# Tuning a minibinder against a Thalassospira RES domain protein

The target is a RES domain-containing protein from Thalassospira, possibly just one domain of it: MVAFFICDTRIIKARRNMGAQPSTIAYKKNALRADHGEPLVLFHGSKEKFSSFSHRPGGDQGFHFGSEAQARMRAGSSGWLYSVVLNVSRIKNAKDTGSWGKDTFRRARAAGYDCIRYLNRYEGVTTERINELSANGTLSKLDSLSDKDFLRVVPEADYSYAVFDPGLIHVLSVESLSPEASVASTMLP

The starting design was a 67-residue minibinder: MINYDDFSYIFVILLRLRRRIRRLRRRRRPGNRRRIRRYRRRPRRLLRILFENGIHSPFGFEILRSI

Here is the predicted structure of the unmutated complex.
Amino acid sequence: MVAFFICDTRIIKARRNMGAQPSTIAYKKNALRADHGEPLVLFHGSKEKFSSFSHRPGGDQGFHFGSEAQARMRAGSSGWLYSVVLNVSRIKNAKDTGSWGKDTFRRARAAGYDCIRYLNRYEGVTTERINELSANGTLSKLDSLSDKDFLRVVPEADYSYAVFDPGLIHVLSVESLSPEASVASTMLP
Amino acid sequence: MINYDDFSYIFVILLRLRRRIRRLRRRRRPGNRRRIRRYRRRPRRLLRILFENGIHSPFGFEILRSI
């Protein structure tokens, strides 16, 4: 189920006793890598700040990360941007079918995967681009395209990664996106 | 003034719901008609939120018609 508000607001419900960023995280050695060998930096956007990623009841059991554009869209103009690296080793490539059923993640975990990678078809795509695709008649056809053909039409679309174990997530930074968060302290009567 | 960046994600949710509904229609499995009816309530509520916040989008009608 795609639930823009449920995923963001429910991430911080349950806490484990361990901290989110232990000093012994081996992210440098075992981190998922980008094309040139550096750790792949991924982003998570939220309308609310939280101290750690934690499982919530009733969710899809995954923590989703992607491009900065995807994360900024989720966070909105006044939310929070998390940058992370993922210490994952067994990635399943899957198709984005519009929502993530809990059976999809459960089966992937049971098969020994620690991450799902998928082309995120719509997050990170601007309203202006959606209007263009509607006006030229393409928007109605997007669902039928393969991932390769989708990327040809929407080259700004990017991959996302769903992780099942919060212990595999290493948070690099948490940033407020609100310019008013810093300005609010300077407002004068 | 309305900050359209805060509402851009609703359009993404609408597109994802459309994709899910279209998949259910193609599958033609028992119970899918009930699932589709449940999923169609969400787009209408989301479009109402946009309208109540002064956001008018012609592709919202395209999405609603296609679901």

The site combined helical patches of the target, including M73, I130, L139 and D143, with loops spanning D96 to S99 and N120 to T126. The binder lay against it mainly through its first helix, with further contacts from its third. Every structure and change in binding described here was predicted by computer, and none was observed in an experiment.

## Trial 1: position 19

The first mutation was R to M at position 19, in the binder's first helix. The arginine had formed a salt bridge with target D143 and hydrogen bonds to the backbones of D96 and D143, while lying close to the target's positive R121.

With methionine there, the binder ended up binding better in the prediction, and this became the running best. M19 packed against target D96, T97, G98, R121, Y122 and D143, and binder R18 gained a hydrogen bond to Y122. Filling this space without repelling R121 probably outweighed the lost polar bonds.

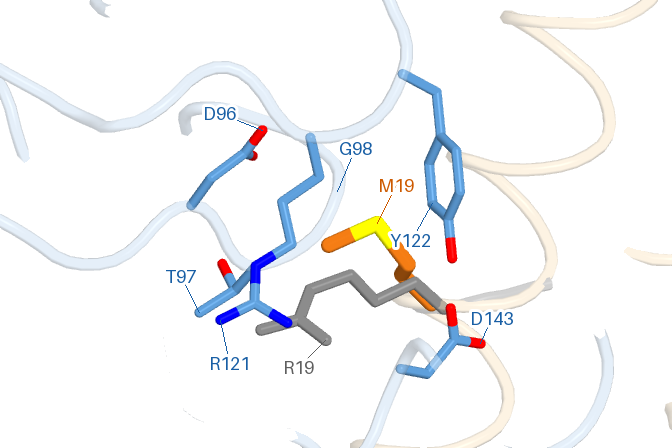
R to M at position 19 near target D96, R121, Y122 and D143, with the old side chain gray, the new one orange and target residues blue. Each close-up shows one of several predicted models, with close polar atoms joined by dashes; a bond that most other predictions lack is treated as absent in the text.

## Trial 2: position 18

Next came R to K at position 18. This arginine had hydrogen-bonded to target Y122 and the L139 backbone, and formed a salt bridge with D143.

Once the mutation was made, the predicted interaction weakened, so R18 stayed. Lysine kept only the salt bridge, and binder R22 lost its bonds to target S140 and D143. Charge alone seemed insufficient here, perhaps because arginine's broad tip can reach several partners at once.

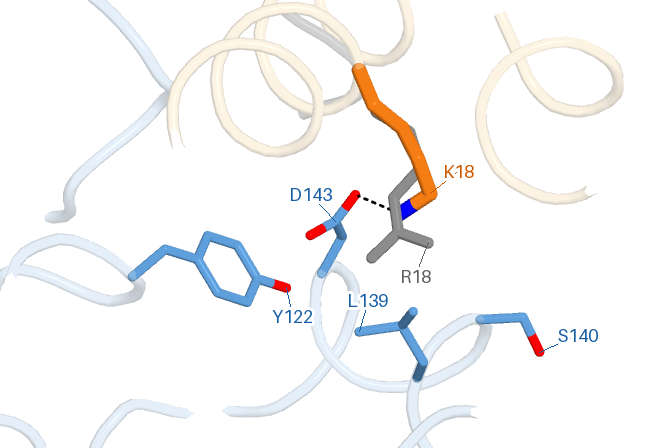
R to K at position 18, with target Y122, L139, S140 and D143.

## Trial 3: position 59

In the third helix, the mutation was F to W at position 59. The phenylalanine had rested on target T127, I130, N131 and L139.

Given tryptophan, the binder was expected to bind about the same, and F59 was retained. The larger ring packed on target I130, S134 and L139 and hydrogen-bonded to N131, but binder E62 lost its bond to S134. The gains and losses may have cancelled.

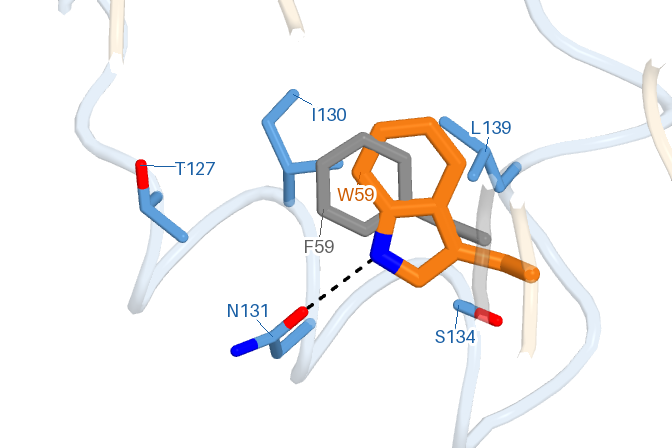
F to W at position 59, with target I130, N131, S134 and L139.

## Trial 4: positions 16, 42 and 57

This trial combined R to K at position 16, R to E at position 42 and S to T at position 57. R16 had a salt bridge with target D96 and hydrogen bonds to N120 and the G98 backbone. R42, in the second helix, had no lasting target contact, while S57, in a loop, hydrogen-bonded to N131.

Predicted binding improved over the running best, and all three were carried forward. K16 kept the bonds to D96 and N120 and traded the G98 backbone bond for one to the R121 backbone. Neither E42 nor T57 held a target contact. Lysine may have fitted these loops better, but no mutation was tested alone.

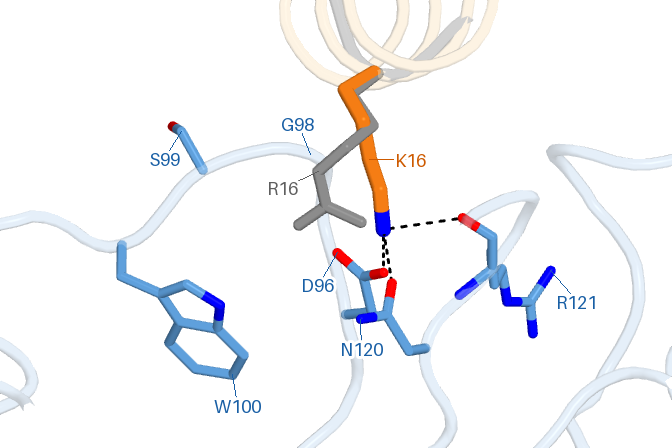
R to K at position 16, with target D96, G98, N120 and R121.

## Trial 5: position 52

The mutation was E to A at position 52, a second-helix residue with no persistent target contact.

The binder ended up with much the same predicted binding, and E52 stayed. Alanine made no lasting contact either, which probably explains the indifference, though binder Y4 newly touched target T127.

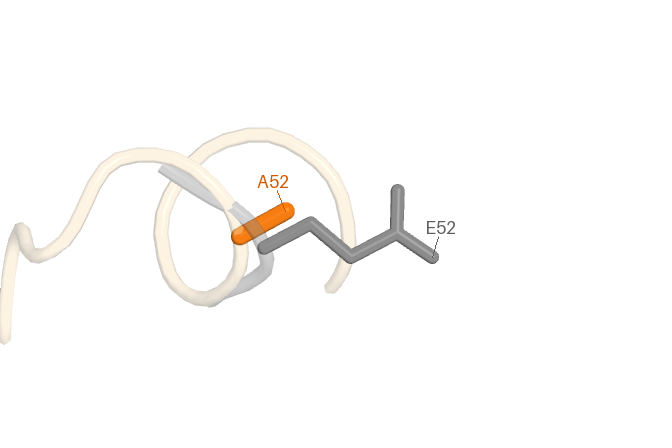
E to A at position 52, with no target residue near enough to draw.

## Trial 6: positions 5, 12 and 18

The first helix received D to L at position 5, V to R at position 12 and R to F at position 18. D5 had grazed target M73, G76 and S77, and V12 had nestled against M73, Y122 and E123. R18 had linked Y122, L139 and D143.

Once these were made, the predicted interaction was severely undermined, and the set was discarded. No reliable placement of the binder emerged. A long, charged residue may have crowded valine's spot, and phenylalanine could not supply R18's polar bonds, but the blame could not be divided.

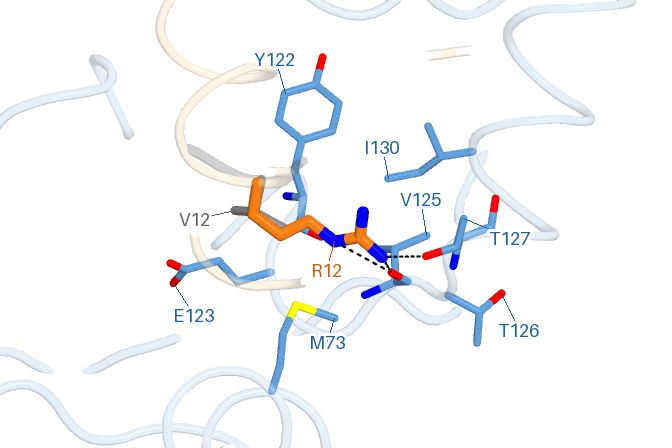
V to R at position 12, with target M73, Y122 and E123.

## Trial 7: positions 5, 15 and 18

Here the mutations were D to Y at position 5, L to D at position 15 and R to W at position 18. D5 had skimmed the site's edge, L15 had packed on target Y122, I130 and L139, and R18 had bonded to Y122, L139 and D143.

Given these, the binder was expected to bind far worse, and none was kept. Its position on the target was again uncertain. Burying a negative charge in a hydrophobic patch and losing R18's salt bridge were both plausible causes.

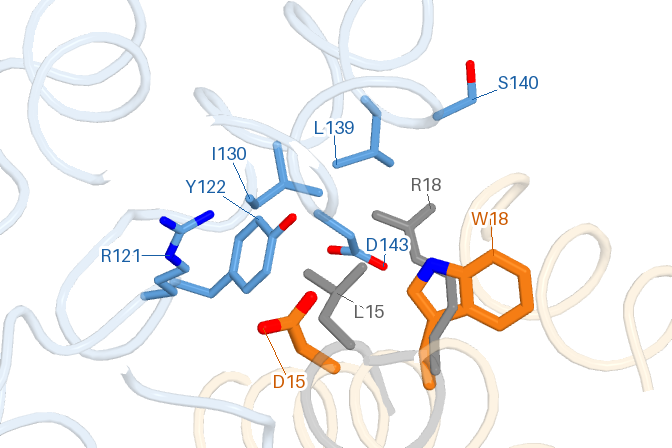
R to W at position 18 and L to D at position 15, laid onto the earlier design's pose near target Y122, I130, L139 and D143.

## Trial 8: position 5

The mutation was D to S at position 5, where aspartate had only brushed target M73, G76 and S77.

Predicted binding held steady, and the running best was unchanged. Serine just grazed S77, suggesting that little depended on this side chain.

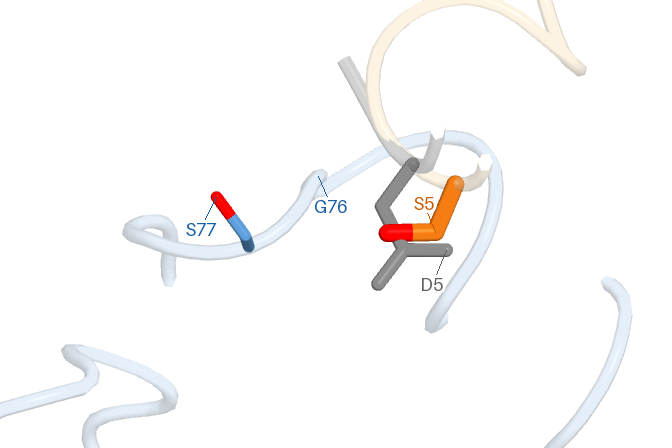
D to S at position 5, with target G76 and S77.

## Trial 9: positions 15, 20 and 59

This trial joined L to E at position 15, R to T at position 20 and F to I at position 59. L15 had sat on target Y122, I130 and L139, R20 had hydrogen-bonded to S99, and F59 had covered I130, N131 and L139.

The binder ended up far worse in predicted binding, and all three were dropped. Its pose shifted, E15 lost touch with I130, and binder M19 and R22 stopped packing on D143. T20 still bonded to S99, and I59 lay on I130, S134 and L139. As in trial 7, an acid at position 15 was a likely culprit, though it was never isolated.

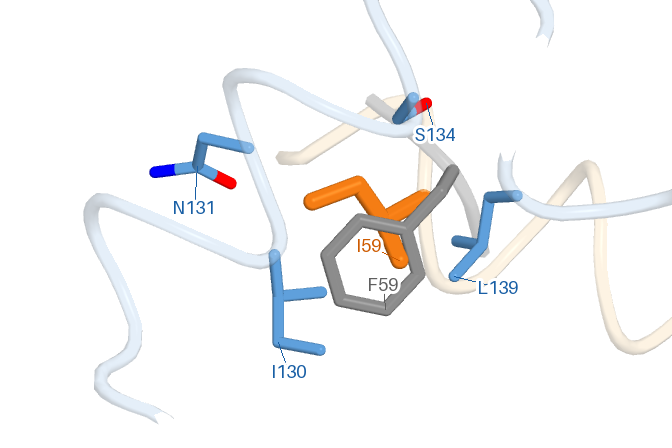
F to I at position 59, with target I130, N131, S134 and L139.

## Trial 10: position 11

Back in the first helix came F to T at position 11. The phenylalanine had leaned on target T127.

Once threonine was in place, the predicted interaction strengthened, giving a new running best. T11 hydrogen-bonded to T127 and packed on both T127 and I130. The backbone of binder H56 gained a bond to N131, although F59 lost packing on N131 and L139, and M19 on D143. Threonine's hydroxyl and methyl groups seemed to suit this partly polar, partly hydrophobic spot.

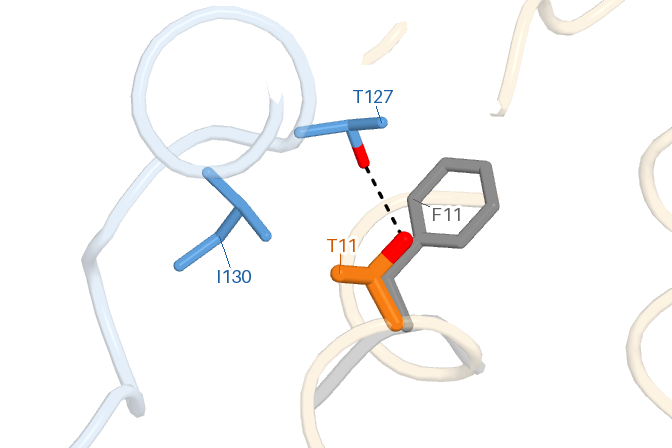
F to T at position 11, with target T127 and I130.

## Trial 11: position 5

D to S at position 5 was tried on the updated design, where D5 made only glancing contact with target M73.

Given serine, the binder was expected to bind much as before, and D5 remained. S5 brushed S77, again probably too lightly to matter, while binder R22 lost its bond to the S140 backbone.

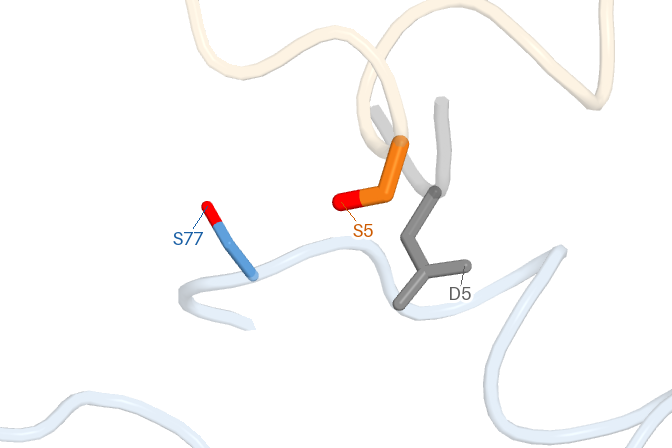
D to S at position 5, with target S77.

## Trial 12: position 19

The mutation was M to W at position 19. Methionine had been tucked among target D96, T97, G98, R121 and Y122.

Predicted binding deteriorated against the running best, so M19 stayed. Tryptophan touched the same residues plus D143, but binder K16 lost its hold on D96, G98 and the R121 backbone, pairing with E123 instead. The rigid ring probably displaced its neighbor.

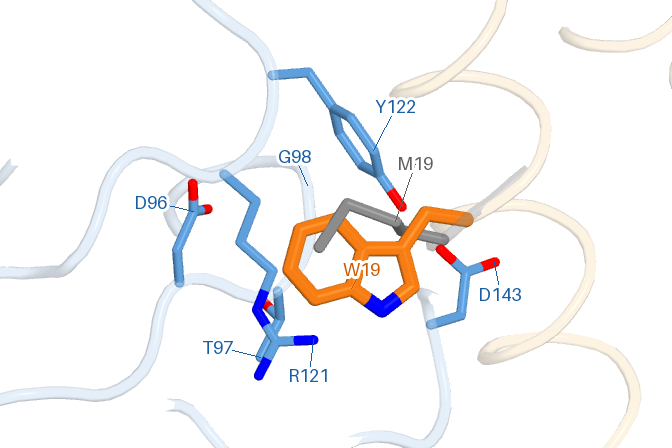
M to W at position 19, with target D96, G98, R121, Y122 and D143.

## Trial 13: position 19

Next was M to Y at position 19, replacing the same packing against target D96 to G98, R121 and Y122.

With tyrosine, the binder ended up far worse in predicted binding, and methionine was retained. Y19 reached D143 but lost G98, R121 and Y122, while binder K16 again turned toward E123. Since the larger tryptophan did less harm, shape and flexibility probably mattered more than size alone.

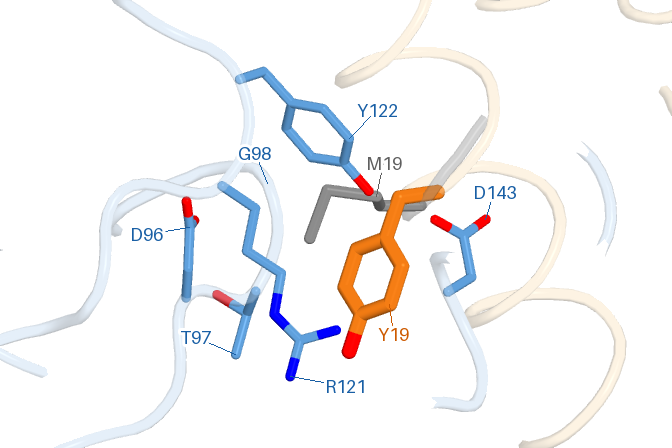
M to Y at position 19, with target D96, T97, R121, Y122 and D143.

## Trial 14: position 5

The mutation was D to Y at position 5, where aspartate had scarcely reached target M73.

Once it was made, the predicted interaction was about the same, and it was not adopted. Y5 found no lasting partner. Its harmlessness here suggested that the loss in trial 7 came from the mutations at positions 15 and 18.

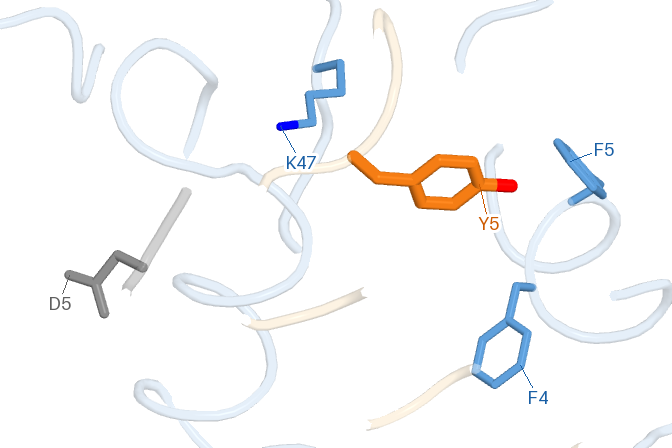
D to Y at position 5, with the old binder laid onto the new pose near target F4, F5 and K47.

## Trial 15: positions 2, 5 and 14

This trial combined I to D at position 2, D to S at position 5 and L to I at position 14, all in the first helix. I2 and L14 had no stable target contacts, and D5 only grazed M73.

Given these, the binder was expected to bind better, and all three were kept. D2 packed on target S77 and S5 on G76, while I14 made no steady contact. Binder F59 regained N131 and L139. The start of the helix may have settled closer to the target. Serine alone had been neutral, so the gain probably needed at least one of its companions.

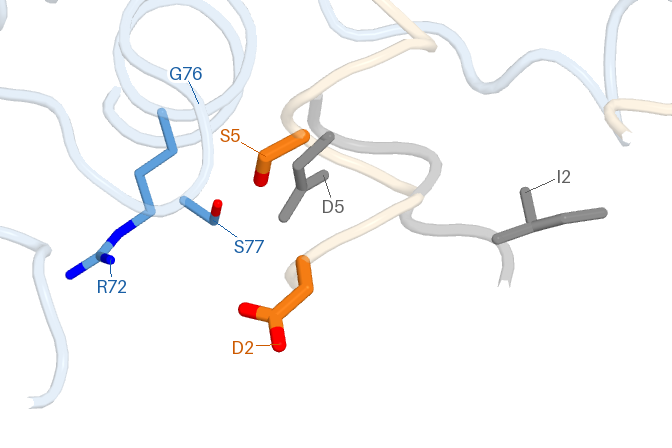
D to S at position 5 and I to D at position 2, with target R72, G76 and S77.

## What this target wants

The overall best design came from trial 15, with a confidently modelled interface and far better predicted binding than the start: MDNYSDFSYITVIILKLRMRIRRLRRRRRPGNRRRIRRYRREPRRLLRILFENGIHTPFGFEILRSI

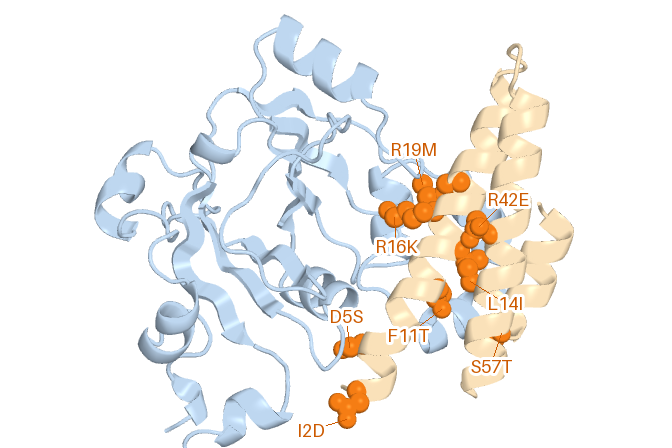
The final complex, with the target pale blue, the binder pale orange and side chains that differ from the start as orange spheres.

The predictions favored an interface carried by the binder's first helix. They preferred a small hydroxyl-bearing residue at position 11, beside target T127, and slim, uncharged methionine at position 19, beside target R121. Arginine suited position 18, linking target Y122, L139 and D143. Lysine at position 16 paired with target D96, though it arrived with other mutations.

Binder V12 and L15 supplied hydrophobic packing around target Y122, and an aromatic residue at position 59 covered I130 and L139. Binder D6, Y9, R20, R22, R23 and E62 added polar bonds that were not tested individually. Positions 5 and 52 tolerated the single mutations tried.

The predictions argued against aromatic rings at position 19 and lysine at position 18. Less certainly, because these came only in combinations, they also disfavored charges at positions 12 and 15 and aromatic rings at position 18.